Nanobody recognition of a T9SS C-terminal target domain-containing protein

A loop glutamine, ringed by hydrogen bonds from the starting nanobody, is the most distinctive residue of a site otherwise built mainly from strands. The target is a T9SS C-terminal target domain-containing protein from the Bacteroidota/Chlorobiota group, and the sequence shown may be one domain of it. All structures and binding outcomes here come from computational prediction, and none is measured.

Target: MTYTIPFSVEEKPQLCLIELFDLSQQYIIAEIYRQECQPGAHSVEFDPSIVEDGLEAGVYILRITIGNHSEAYPFRYMP

Starting nanobody (VHH): QVQLQESGGGLVQAGGSLRLSCAASRSLSNVLLLNWYRQPPGMQRELVATIFGPGYTLYADSVKGRFTISRDRARNTVYLQMNSLKPEDTGVYYCNALVSRPGSDGFDNYWGQGTQVTVSS

Residues are numbered sequentially along each chain, without an antibody numbering scheme. The glutamine is target Q26, and its partners are binder Y37, N96 and N109. The binder's CDR1 and CDR2 cover a largely nonpolar patch of target V59, I61, A72, Y73 and P74, while CDR3 meets target F21, R63 and S70. Each design is made from, and compared with, the best one so far, called the baseline. Changes always refer to the binder.

1. The first design is L32I/S100L/G106T. In CDR1, L32 rests against target R63, S70, E71 and A72. In CDR3, S100 hydrogen-bonds to target R63 and S70, and the backbone of G106 bonds to R63. Together the changes are predicted to impair binding. The model cannot place this design with confidence, so its contacts are unknown. Leucine lacks the hydroxyl of serine, and threonine restricts a backbone that glycine leaves free, so the bonds around R63 may suffer, though no single change can be blamed.

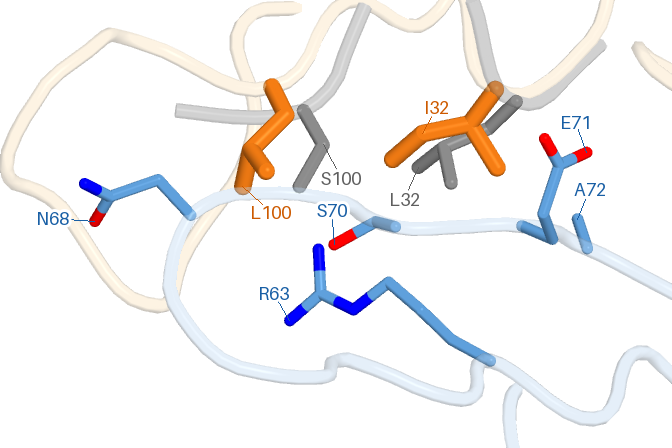
L32I and S100L near target R63, N68, S70, E71 and A72, with old side chains in gray, new ones in orange and target residues in blue. These views use one predicted model apiece and draw its polar contacts as dashes; the text follows the consensus of the predictions, so the two can differ.

2. L33F puts an aromatic ring in place of the CDR1 leucine that lies against target I61. Predicted binding is weaker, and no reliable pose emerges. Both side chains are hydrophobic, so the likely difficulty is shape: a broad, rigid ring may not fit where leucine does.

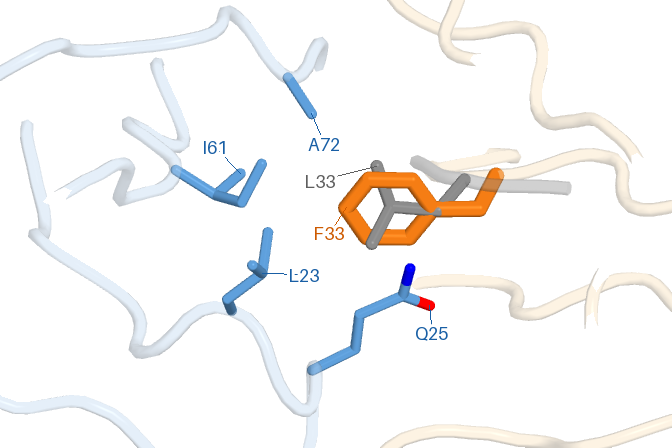
L33F with target L23, Q25, I61 and A72.

3. F52Y adds a hydroxyl to the CDR2 phenylalanine that sits among target I61, A72, Y73 and P74. This design scores far below the baseline in predicted binding, and its position on the target is uncertain. One possible reading is that the tip of the ring has neither room nor a partner for a hydroxyl, which is costly to bury unpaired.

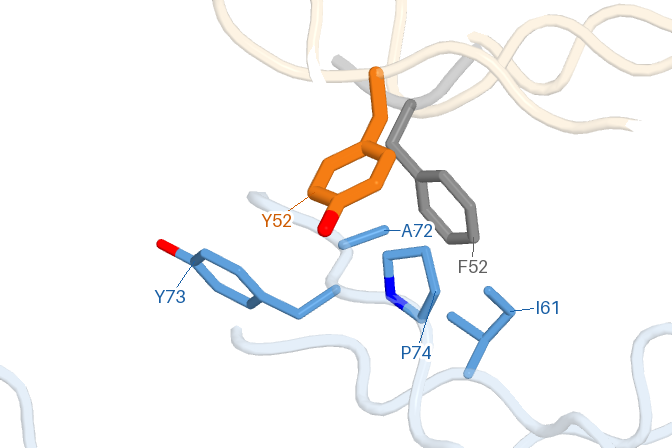
F52Y among target I61, A72, Y73 and P74.

4. F52I/Y56L/D105N replaces two CDR2 rings with aliphatic side chains and removes a charge from CDR3. F52 occupies the nonpolar patch, Y56 leans on target Y73 and P74, and the backbone of D105 bonds to target R63. The combination is predicted to weaken binding and gives no dependable model of the complex. Loss of the flat aromatic surfaces around P74 is a plausible cause, but the three effects cannot be separated.

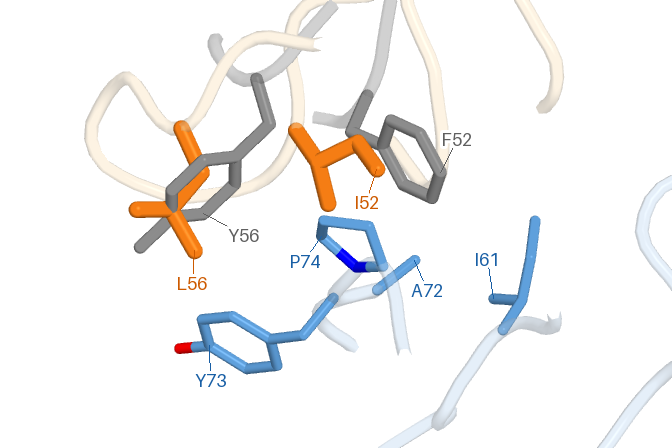
F52I and Y56L beside target I61, A72, Y73 and P74.

5. F52P exchanges the ring that touches target I61, A72, Y73 and P74 for proline. Predicted binding is much weaker, with no trustworthy pose to inspect. Proline is short and constrains the backbone, so it probably leaves the patch uncovered and may also distort CDR2.

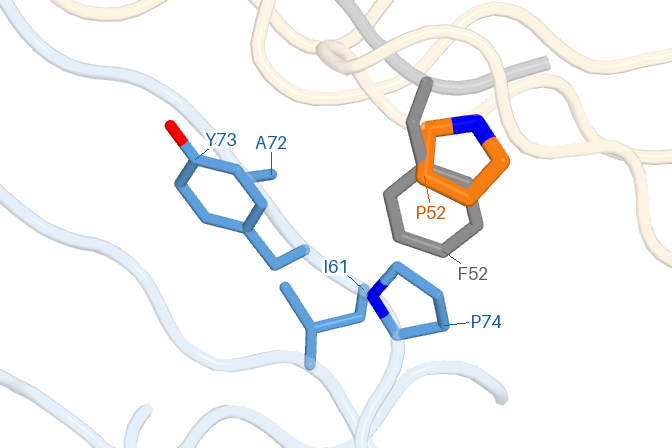
F52P laid onto the earlier design's pose, with target I61, A72, Y73 and P74.

6. F52R offers the same patch a long, positively charged side chain in place of phenylalanine. The change is predicted to impair binding severely. Although target E71 is nearby, the model finds no convincing arrangement of the two proteins. The bulky charged group is probably hard to accommodate against I61 and P74.

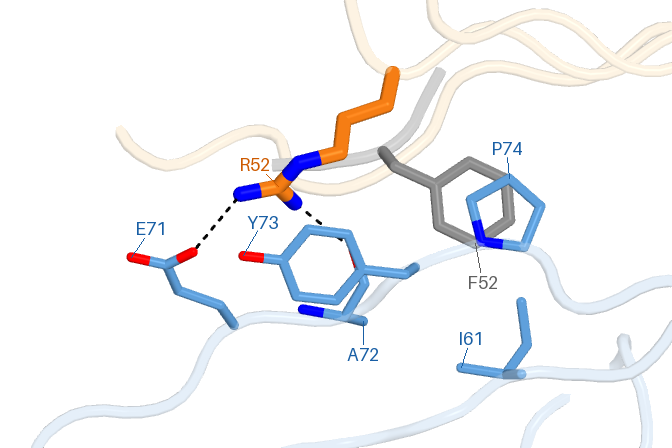
F52R with target I61, E71, A72, Y73 and P74.

7. F52Q trades the phenylalanine and its contacts with target I61, A72, Y73 and P74 for a neutral amide. Predicted binding is about the same, and the baseline keeps F52. Q52 hydrogen-bonds to the backbone of target A72 and lies against Y73. Its neighbors adjust: binder L33 and T50 reach target P74, and binder L58 reaches F75. Meanwhile binder P54, Y56 and L98 lose touch with target Y73, P74 and F21, respectively. The new bond and the repacking seem to offset the missing ring, which suggests that a polar group is tolerated here if it fits and finds a partner.

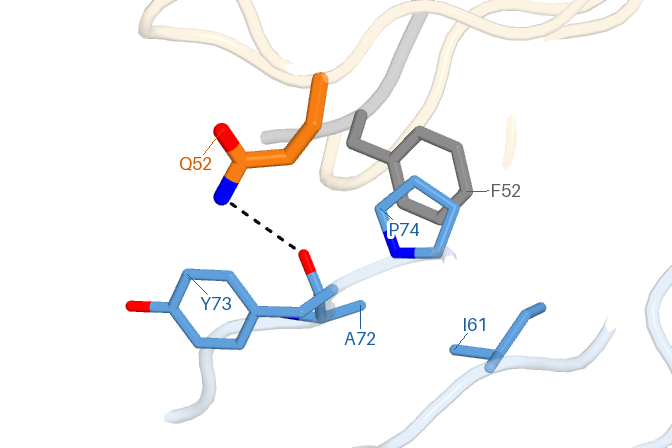
F52Q with target I61, A72, Y73 and P74.

8. D105E lengthens an acidic CDR3 residue whose backbone bonds to target R63. The change is predicted to improve binding, and this design becomes the baseline. E105 keeps the backbone bond and adds a salt bridge with target R34. The extra methylene probably lets the carboxylate reach a charge that is too distant for aspartate.

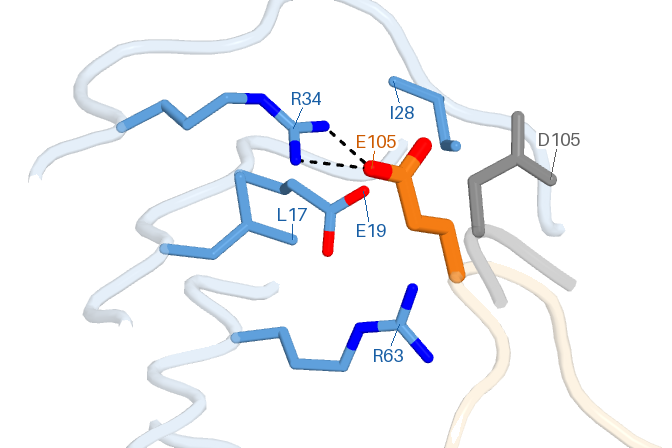
D105E with target L17, E19, I28, R34 and R63.

9. N30H/G53R/E105D alters all three CDRs. In the baseline, N30 only grazes target H69, G53 barely meets target E71, and E105 pairs with R34 and bonds to R63. Predicted binding is much stronger, and this set is carried forward. R53 lies along target E71, forms a salt bridge with it and hydrogen-bonds to the backbone of S70. H30 has no steady contact, while the restored D105 gives up the salt bridge and only brushes target E19, F21 and R63. Elsewhere, binder L47 gains contact with target S24, L58 with L23 and F107 with R63, while binder L32 withdraws from R63 and E71. The contacts point to R53, whose charge complements E71, as the likeliest source of the gain, but it is never tested alone.

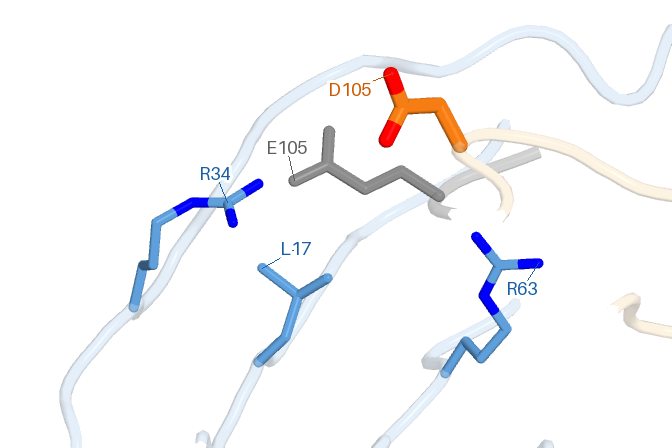
E105D with target L17, R34 and R63.

10. Y56V shrinks the CDR2 tyrosine that leans on target Y73 and P74. The design scores far below the baseline in predicted binding and cannot be placed reliably. Aromatic rings stack well against proline, and valine is probably too short to supply that surface. This agrees with design 4, where leucine at this position is part of a combination predicted to weaken binding.

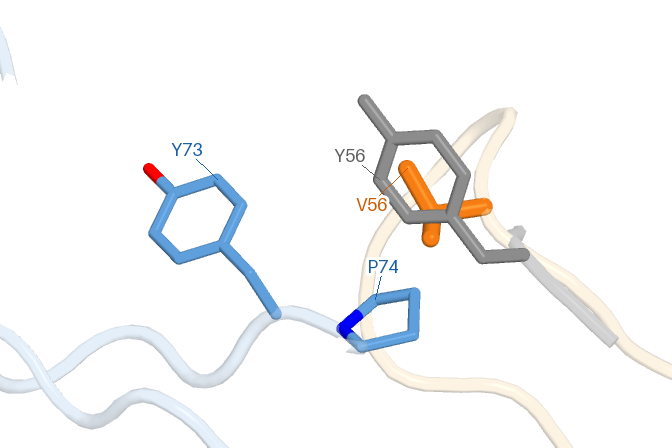
Y56V beside target Y73 and P74.

11. D105R reverses the charge of a residue now in only light contact with target E19, F21 and R63. Predicted binding is essentially unchanged, so D105 stays. R105 skims the same residues and also target I28, without forming a salt bridge. The position appears to lie at the rim, where a side chain matters little unless it reaches a partner, as glutamate does in design 8.

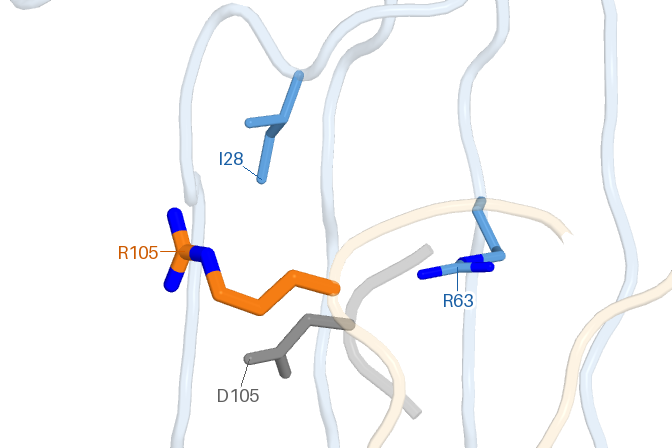
D105R with target I28 and R63.

12. F52I/L98E/S100D removes the CDR2 ring from the nonpolar patch and puts two acids into CDR3. There, L98 rests on target Q26, and S100 lies against target R63 and hydrogen-bonds to it and to S70. The set is predicted to weaken binding greatly, and the pose is unresolved. An aspartate near R63 looks attractive on charge alone, but partly buried carboxylates need precisely placed partners. Either acid, the lost ring, or all three may be responsible.

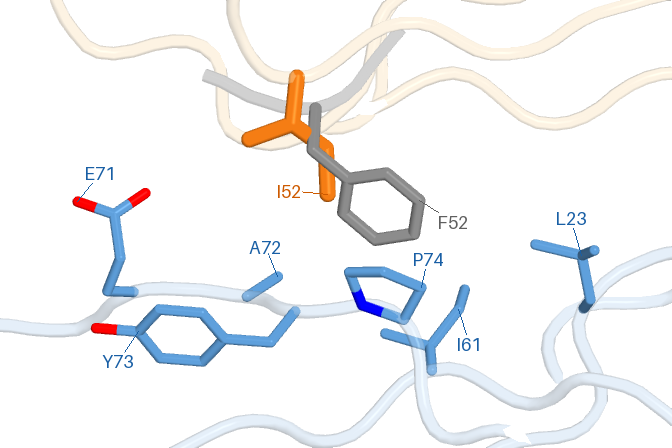
F52I laid onto the earlier design's pose, with target L23, I61, E71, A72, Y73 and P74.

13. L58W enlarges the CDR2 leucine that touches target L23, V59 and P74. This design scores above the baseline in predicted binding and replaces it. W58 keeps the contacts with L23 and V59 but leaves P74, and binder P54 settles against target Y73. The broad indole probably covers the two aliphatic side chains more fully than leucine does, although the contacts alone do not establish this.

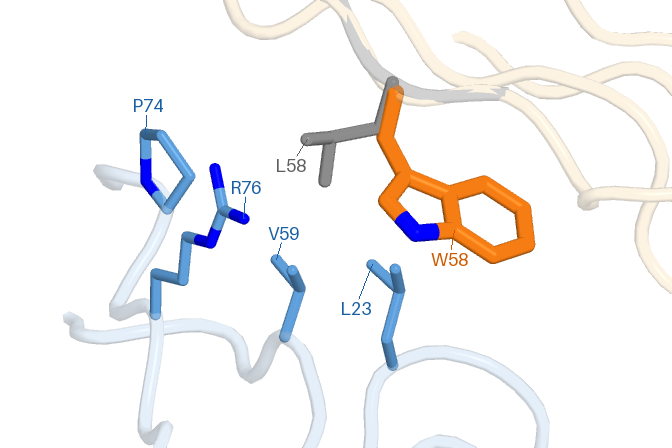
L58W with target L23, V59, P74 and R76.

14. N109T shortens a CDR3 residue that hydrogen-bonds to target Q26. The change has little effect on predicted binding, and the baseline retains N109. T109 loses the bond and only grazes Q26. This bond therefore seems dispensable, perhaps because binder Y37 and N96 also serve the glutamine.

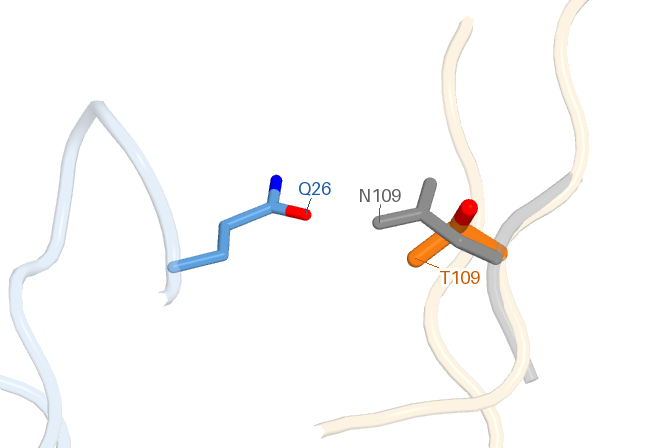
N109T next to target Q26.

15. F52E/P54G/F107L changes three residues that make packing contacts. F52 covers target I61, A72, Y73 and P74, P54 meets E71 and Y73, and F107 in CDR3 lies against F21 and R63. Predicted binding is far weaker, and the model settles on no credible complex. Glutamate resembles the tolerated glutamine in shape, but it brings a charge to the patch and cannot ordinarily donate a hydrogen bond. Glycine may also loosen CDR2, and leucine offers less surface than phenylalanine, so the cause remains open.

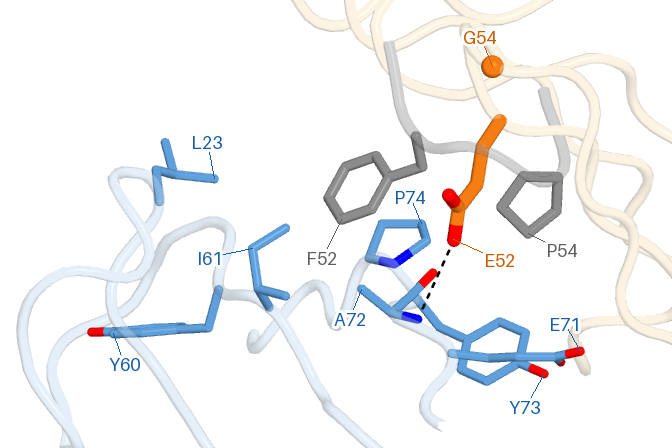
F52E and P54G with target L23, Y60, I61, E71, A72, Y73 and P74.

16. L33M/T50W/F107L alters the leucine on target I61, a CDR2 threonine that hardly reaches target L23, and the ring on target F21 and R63. The changes are predicted to impair binding sharply, and no pose can be trusted. Tryptophan at position 50 may crowd its surroundings. However, F107L also appears in design 15, and L33 is sensitive in design 2, so there are other candidates.

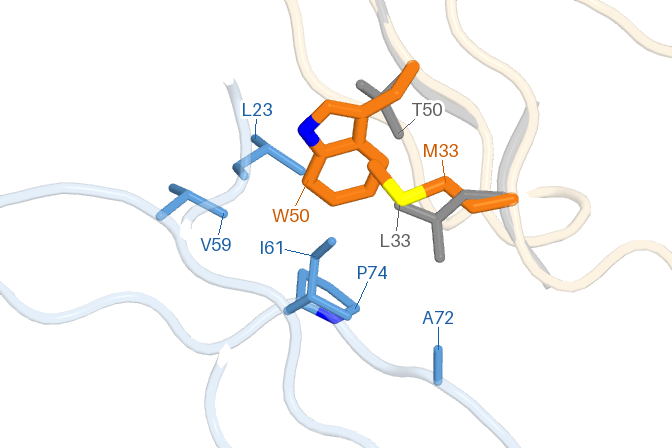
L33M and T50W laid onto the earlier design's pose, with target L23, V59, I61, A72 and P74.

17. N96R replaces a CDR3 asparagine that hydrogen-bonds to target Q26. The change is predicted to weaken binding greatly and leaves the placement of the nanobody in doubt. Arginine can donate hydrogen bonds, but it is much longer and is charged. It probably disrupts the close polar arrangement around Q26, so the result may reflect crowding as well as a lost bond.

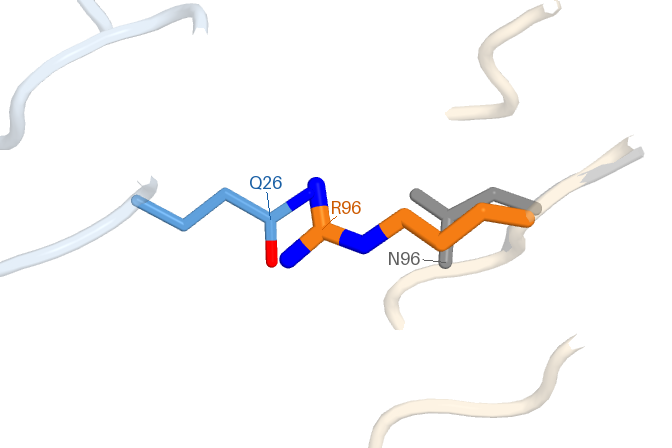
N96R laid onto the earlier design's pose, with target Q26.

The best design overall is design 13, which differs from the start by N30H/G53R/L58W. Its predicted binding is much stronger than that of the starting nanobody, and its interface is modelled with confidence.

Final nanobody: QVQLQESGGGLVQAGGSLRLSCAASRSLSHVLLLNWYRQPPGMQRELVATIFRPGYTWYADSVKGRFTISRDRARNTVYLQMNSLKPEDTGVYYCNALVSRPGSDGFDNYWGQGTQVTVSS

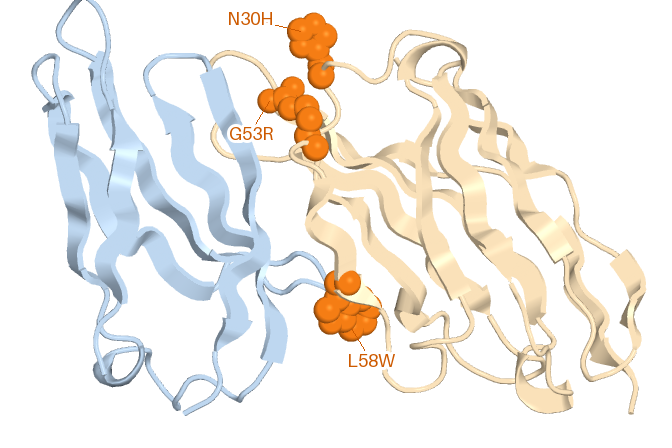
The whole final complex, with the target in pale blue, the binder in pale orange and the side chains that differ from the start as orange spheres.

For this target, the predictions favor closely fitted cover of the nonpolar patch: binder L33 on target I61, F52 among I61, A72, Y73 and P74, an aromatic residue at 56 on P74, and tryptophan at 58 on L23 and V59. Glutamine is a tolerated alternative at 52, tested in the starting background. Beside the patch, the favored design pairs binder R53 with target E71 and the backbone of S70, though that change is only tested with others.

On the polar side, the predictions favor keeping the compact amide of binder N96, along with Y37, at target Q26. Binder S100 at target S70, G106 at R63 and F107 on F21 and R63 are worth retaining, on the weaker evidence of combined changes. Positions 105 and 109 allow more freedom, and glutamate at 105 can reach target R34. The changes to avoid, as modelled, are tyrosine, proline or arginine at 52, phenylalanine at 33, valine at 56 and arginine at 96.